# Fitting a nanobody to an Arenibacter heavy-metal-associated domain

The nanobody covers a patch of β-sheet on a heavy-metal-associated domain-containing protein from Arenibacter, where hydrophobic side chains lie among charged ones.

Target sequence: MWAVAKIQHLKTDADRLKIIRNLNRILDIRVVDVDVLEGKLFFRYKNSFAFEQAKRELYRIGYPMITYTRSGEPNESTDQSYWT

Starting nanobody, numbered sequentially rather than by an antibody scheme: QVQLQESGGGLVQPGGSLRLSCAASGFTVSDYTMGWFRQAPGKEREFVAASLGEIPYTNYADSVKGRFTISTDNAKNTVYLQMNSLNSGDTAVYYCAALKRLGIRYLRPEEYDYWGQGTQVTVSS

A model of the two together, with the target as the first chain:
Amino acid sequence: MWAVAKIQHLKTDADRLKIIRNLNRILDIRVVDVDVLEGKLFFRYKNSFAFEQAKRELYRIGYPMITYTRSGEPNESTDQSYWT
Amino acid sequence: QVQLQESGGGLVQPGGSLRLSCAASGFTVSDYTMGWFRQAPGKEREFVAASLGEIPYTNYADSVKGRFTISTDNAKNTVYLQMNSLNSGDTAVYYCAALKRLGIRYLRPEEYDYWGQGTQVTVSS
Repeated sequence: MWAVAKIQHLKTDADRLKIIRNLNRILDIRVVDVDVLEGKLFFRYKNSFAFEQAKRELYRIGYPMITYTRSGEPNESTDQSYWT
Repeated sequence: QVQLQESGGGLVQPGGSLRLSCAASGFTVSDYTMGWFRQAPGKEREFVAASLGEIPYTNYADSVKGRFTISTDNAKNTVYLQMNSLNSGDTAVYYCAALKRLGIRYLRPEEYDYWGQGTQVTVSS
């Protein structure tokens, strides 16, 4: 399964490296790419629990997901935004 | 054993449209970063578009944004480049390229492992 997420505060290569290090510690998560220019994170996950772990970890380290699109979500749009 | 075969090039009038195809064999396009590049006479090969394997995310050179669309048909193991509103600046040999590593920031030709033979696109006045 894959996800693409818009990440708050993702501005620099230091932000990118911090995200990669912390997410790759999650067993069922594999970071595919981090695009600093558009503030987007691309990753694979094995199940919904792993996805929620990634979401919580990103929040914990100061890089919350704003919006996301996942594989297998039939009517999901990447245009939706929700701030916390 | 890895092969990329481009097709669909030709002569087209300004403002016209053309669809390029890249049939892949020896690997699965959904596992690769697939890219389109072009080379005009006397110029270096330049980035046109890329897709991020199975992830439905694309990147375009600024000069083609809004006019070109990269897409994939995983069942046919084929990548397409739909080119609309063509102008003389689009005249080039177009190349399909593949890179096993997934990433949206692979914009340089040197980063890609496999290349097709190219297909000529000519936009005449």

Initially, the binder's CDR2 loop rests on target Trp2, Val4, Val32 and Phe42, while CDR3 reaches target Val32, Asp33 and Asp35. All structures and outcomes here are model predictions, untested by experiment. Each step mutates the template, the best nanobody so far, and only improvements are carried forward.

## Leu107 to Tyr

Binder Leu107, in CDR3, has no stable target contact. What does tyrosine here do to binding?

It weakens predicted binding. No reliable pose emerges, and the contacts offer no explanation.

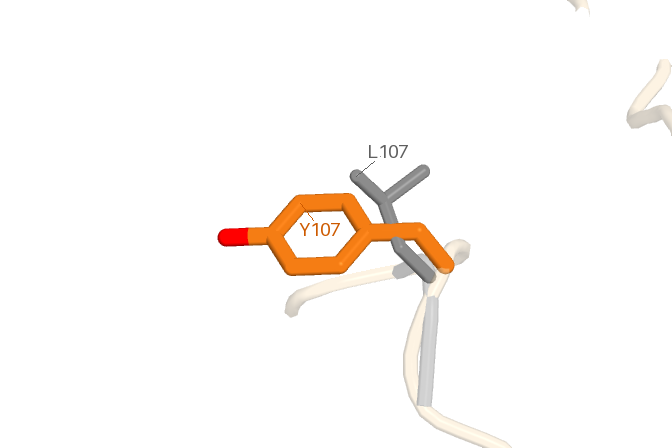
Leu107 to Tyr, with the old side chain gray and the new orange; target residues, blue elsewhere, are too distant to appear. Throughout, dashed lines are the polar contacts of just the one model drawn; the description keeps to bonds found in a majority of the models.

## Glu111 to Asn

Binder Glu111, in CDR3, also lacks a regular target partner. Might an asparagine variant bind more poorly?

Yes, poorer binding is expected. Its placement is uncertain; perhaps the glutamate helps indirectly, by shaping the loop.

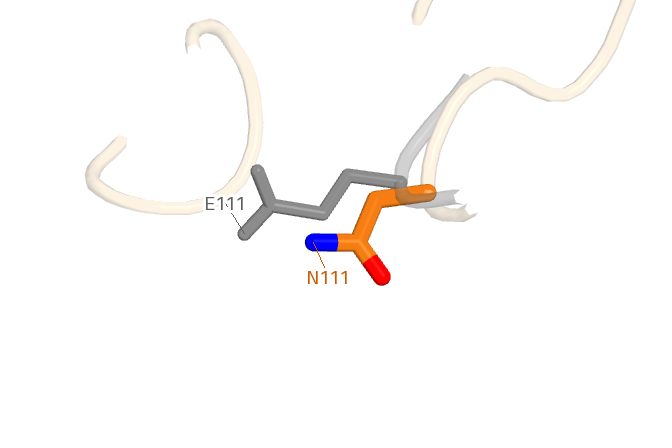
Glu111 to Asn, with no target residue nearby.

## Tyr57 to Asn

In CDR2, Tyr57 lies against target Val4, Lys40 and Phe42 and hydrogen-bonds to Glu38 and Lys40. Does asparagine compromise binding?

Yes, predicted binding suffers, and the pose is unresolved. Asparagine is probably too small to replace the ring's packing.

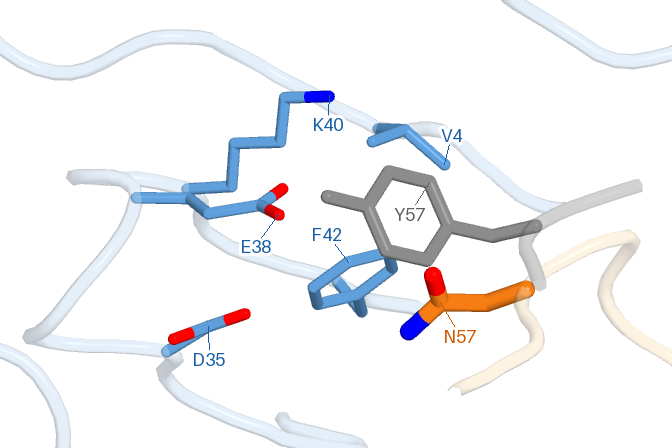
Tyr57 to Asn, beside target Val4, Glu38, Lys40 and Phe42.

## Arg101 to Gln

Consider glutamine at CDR3's Arg101, which makes no lasting target contact. Does it raise, lower or preserve binding?

It roughly preserves modelled binding, so the template stays. Glutamine finds no partner either, suggesting the charge is dispensable.

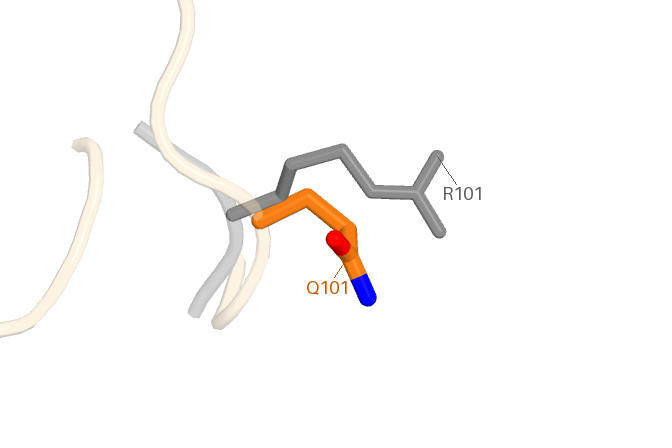
Arg101 to Gln, with no target residue in range.

## Arg101 to Gln, Ile104 to Gln and Tyr106 to Arg

Among these CDR3 residues, only Ile104 engages the target, touching Asp35 and hydrogen-bonding through its backbone to Asp33. Is binding gained or reduced with all three mutations?

Gained, the model predicts, and this becomes the template. In a different pose, Arg106 forms a salt bridge with target Asp33 and leans on Trp83. Gln101 grazes target Arg30 and Val31, while Gln104 grazes target Arg16 and Asp33. The charge pairing plausibly helps, but its contribution is not isolated.

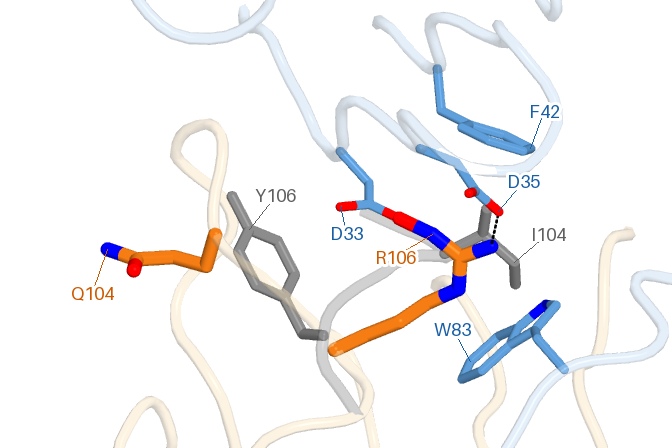
Ile104 to Gln and Tyr106 to Arg, near target Asp33, Asp35 and Trp83.

## Pro56 to Glu

CDR2's Pro56 sits against target Trp2, its backbone hydrogen-bonded to target Thr78. What does glutamate do to binding?

It greatly weakens predicted binding, leaving no dependable pose. A flexible, charged residue may lose both proline's loop restraint and its fit against tryptophan.

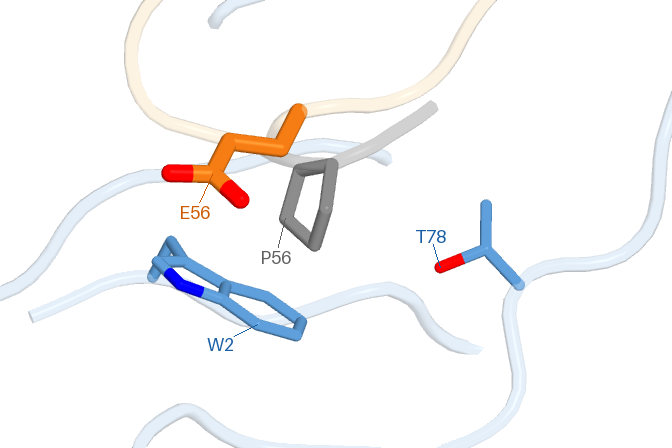
Pro56 to Glu, beside target Trp2 and Thr78.

## Gly103 to Asn

The backbone of CDR3's Gly103 hydrogen-bonds to target Arg16. Might an asparagine variant bind more poorly?

Yes, far poorer binding is expected, with no clear pose. A side chain may obstruct the backbone's close approach.

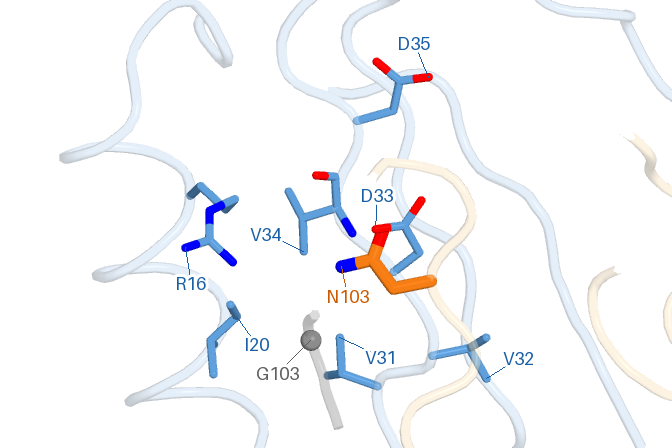
Gly103 to Asn, near target Arg16, Ile20 and Val32.

## Leu107 to Tyr on the current template

Binder Leu107 now contacts target Trp83 and Thr84. Consider tyrosine again: does it raise, lower or preserve binding?

It raises predicted binding greatly and joins the template. The pose shifts, bringing Tyr107 against target Leu37. Binder Gly103 gains a backbone-to-backbone hydrogen bond with target Val32, Arg106's backbone bonds to target Asp33, and Arg105 meets target Arg16. Binder Leu52 and Glu54 lose packing against target Val32 and Arg44, respectively.

The same mutation hurt earlier, so its benefit apparently depends on the remodelled CDR3.

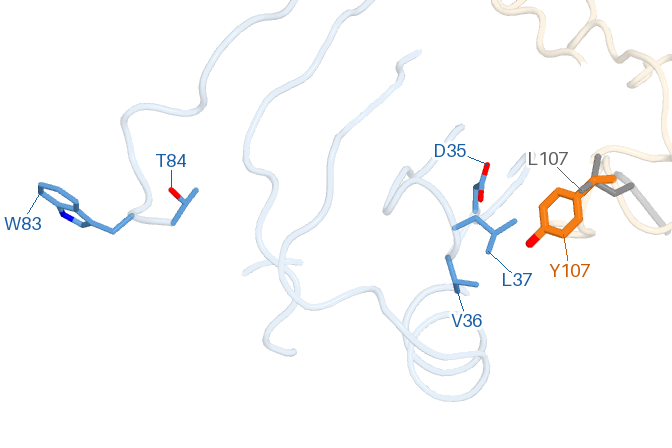
Leu107 to Tyr, among target Asp35, Leu37, Trp83 and Thr84.

## Pro56 to Ser

Binder Pro56 still rests on target Trp2. Does serine compromise binding?

Yes, severely in the model, and no convincing pose remains. Since a small neutral residue fails like glutamate, proline's ring itself probably matters.

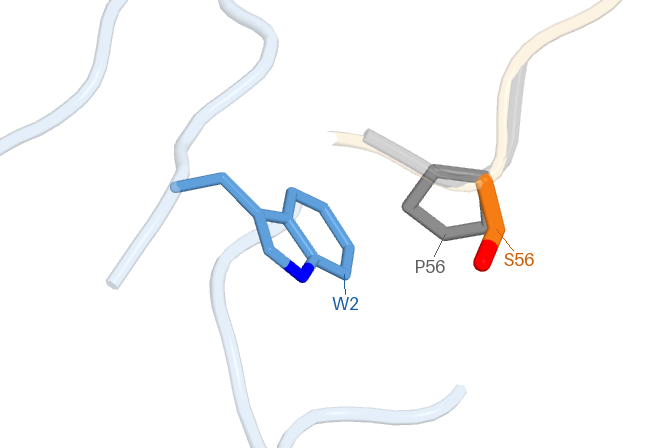
Pro56 to Ser, beside target Trp2.

## Thr33 to Leu, Gln101 to Val and Tyr107 to Met

Binder Thr33, in CDR1, brushes target Val32; Gln101 presses against that valine, and Tyr107 against target Leu37. Is binding gained or reduced with these mutations?

Predicted binding is sharply reduced, and the pose is indeterminate. Hydrophobic replacements may still have unsuitable shapes, though no single mutation can be blamed.

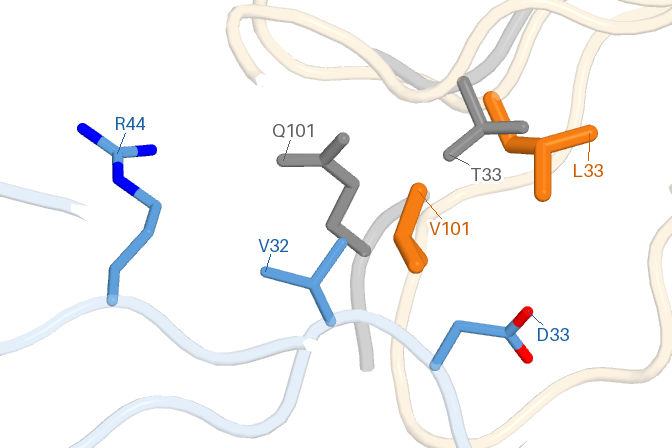
Gln101 to Val and Thr33 to Leu, near target Val32, Asp33 and Arg44.

## Gly103 to Ile

Binder Gly103 now hydrogen-bonds to target Arg16 and the backbones of Val31 and Val32. What does isoleucine do to binding?

It weakens computed binding drastically. Ile103 reaches target Ile20, but those hydrogen bonds vanish. Binder Arg106 loses bonds to target Asp33 and Glu38, and target Arg44 trades a salt bridge with binder Asp31 for a hydrogen bond with Ser30. As with asparagine, bulk seems to keep the loop off the strand.

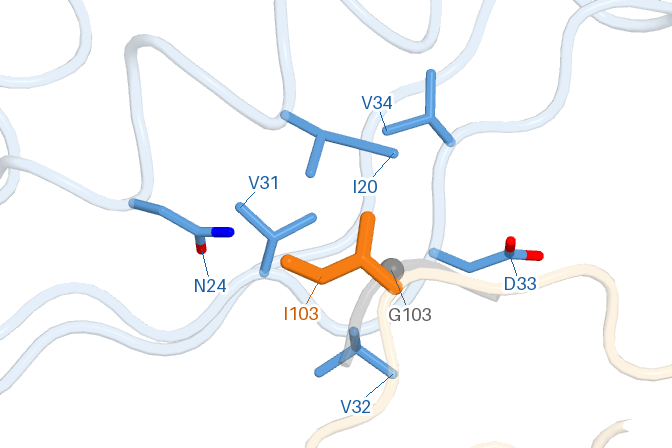
Gly103 to Ile, near target Ile20, Val31 and Val32.

## Tyr57 to Arg, Arg105 to Met and Tyr107 to Pro

Binder Tyr57 contacts target Glu38 and Phe42, Arg105 pairs with target Asp13 beside Arg16, and Tyr107 touches target Leu37. Might this variant bind more poorly?

Yes, much poorer binding is expected, without a trustworthy pose. Losing both aromatic rings could explain it, but the effects are inseparable.

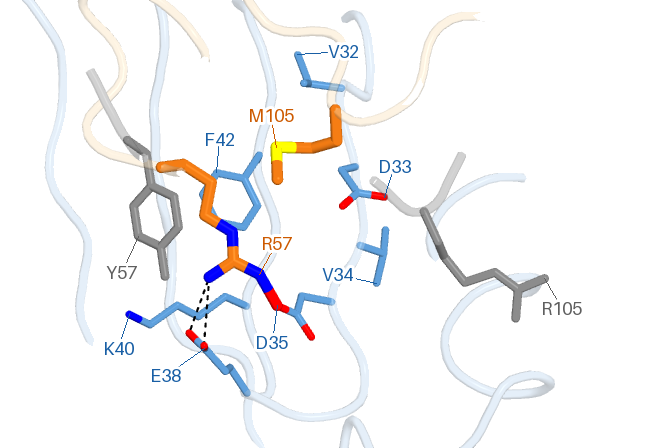
Tyr57 to Arg and Arg105 to Met, with target Asp33, Glu38 and Phe42.

## Arg105 to Asn

CDR3's Arg105 makes a salt bridge with target Asp13 but lies against the target's positive Arg16. Does asparagine compromise binding?

It doesn't; predicted binding strengthens, and Asn105 enters the template. It only skims target Arg16, and binder Leu52 gains contact with target Asp33. Relief of repulsion may outweigh the lost salt bridge and other losses: binder Asp31, Tyr57 and Gly103 give up bonds to target Arg44, Glu38 and Val31, respectively.

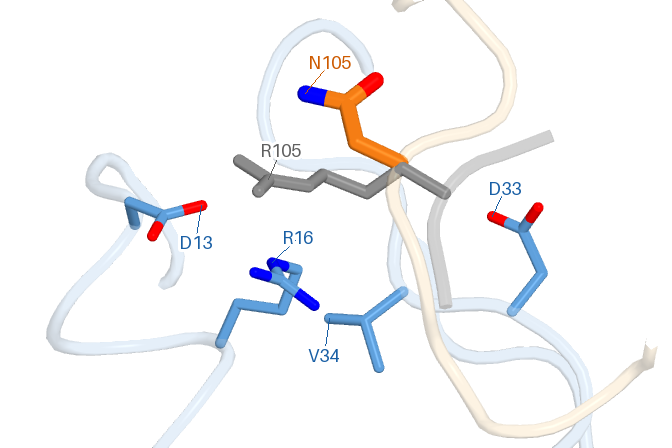
Arg105 to Asn, near target Asp13 and Arg16.

## Arg106 to Ile

Consider isoleucine at binder Arg106, which forms salt bridges with target Asp33 and Asp35. Does it raise, lower or preserve binding?

It lowers modelled binding steeply, with no settled pose. The likely cause is that isoleucine leaves these aspartates without their countercharge.

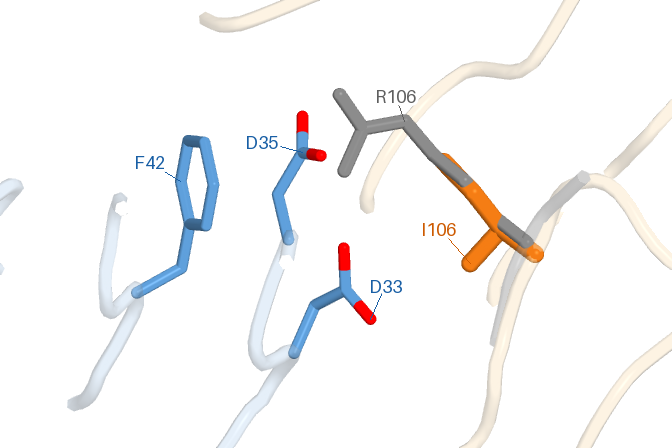
Arg106 to Ile, beside target Asp33, Asp35 and Phe42.

## Glu54 to Asp, Tyr57 to Trp and Leu102 to Trp

In CDR2, Glu54 pairs with target Arg44, and Tyr57 contacts target Phe42 and Tyr82. CDR3's Leu102 grazes target Ile20, Val31 and Val32. Is binding gained or reduced with these replacements?

Greatly reduced, by prediction. Yet Asp54 keeps the salt bridge, Trp57 adds target Val4, Lys40 and Ser81, and Trp102 meets target Arg30. Other contacts form too, including a salt bridge from binder Glu111 to target Arg16, while binder Leu52 and Ile55 leave target Asp33 and Phe42, respectively. The contacts do not readily explain the drop; larger rings may disturb the fit.

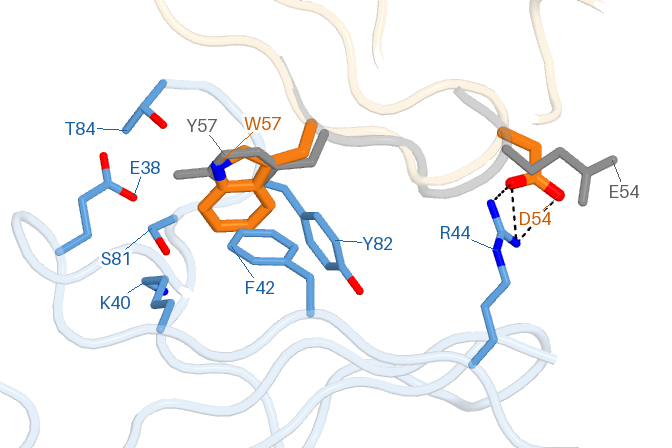
Tyr57 to Trp and Glu54 to Asp, near target Lys40, Phe42, Arg44 and Tyr82.

## Pro56 to Ile, Tyr57 to Met and Leu102 to Trp

Binder Pro56 touches target Trp2, Tyr57 touches target Phe42 and Tyr82, and Leu102 skims target Ile20, Val31 and Val32. What do these mutations do to binding?

They weaken predicted binding severely, and the binder cannot be placed reliably. Earlier steps make the loss of proline a suspect, though the others may contribute.

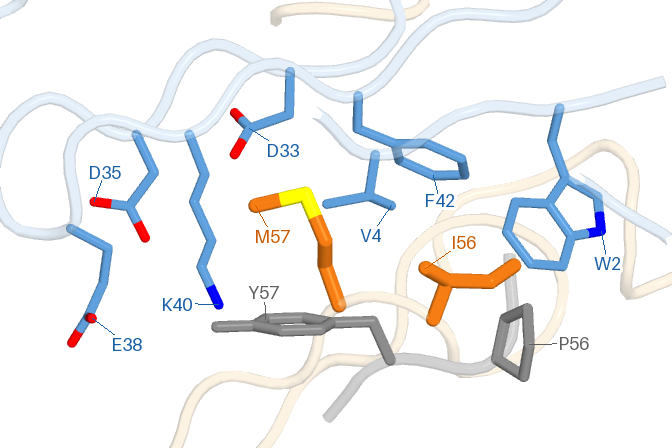
Tyr57 to Met and Pro56 to Ile, near target Trp2, Val4 and Phe42.

## What this target wants from a binder

The best design carries Arg101 to Gln, Ile104 to Gln, Arg105 to Asn, Tyr106 to Arg and Leu107 to Tyr. It is predicted to bind far better than the start, through a confidently modelled interface.

Final sequence: QVQLQESGGGLVQPGGSLRLSCAASGFTVSDYTMGWFRQAPGKEREFVAASLGEIPYTNYADSVKGRFTISTDNAKNTVYLQMNSLNSGDTAVYYCAALKQLGQNRYRPEEYDYWGQGTQVTVSS

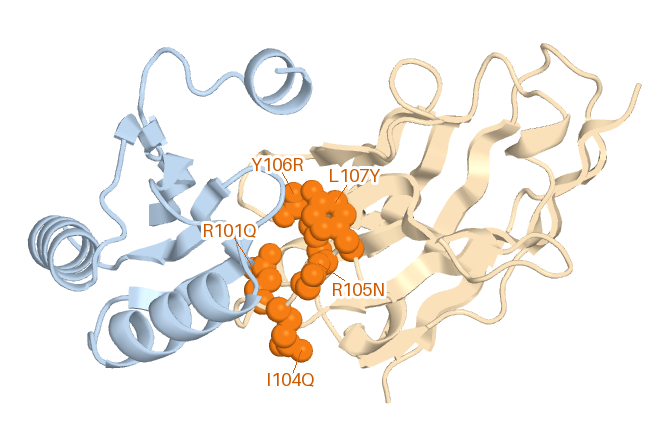
The final complex, with the target pale blue, the binder pale orange and mutated side chains as orange spheres.

In CDR2, the predictions favor Pro56 against target Trp2 and Tyr57 against target Phe42 and Tyr82. Binder Leu52 and Ile55 also cover Phe42, and Glu54 pairs with target Arg44, although none of these three is tested alone.

In CDR3, they favor glycine at 103 for backbone bonding to target Val32, arginine at 106 for target Asp33 and Asp35, and neutral asparagine at 105. Binder Gln101 rests on target Val32. Tyr107, helpful only in the remodelled loop, contacts target Leu37 and hydrogen-bonds to Asp35.

The predictions argue against replacing binder Pro56, adding a side chain at 103, removing the charge at 106, or adding bulk merely to gain contacts. Positive charge beside target Arg16 calls for caution rather than a ban, since binder Arg108 sits there in the best design, paired with target Asp13.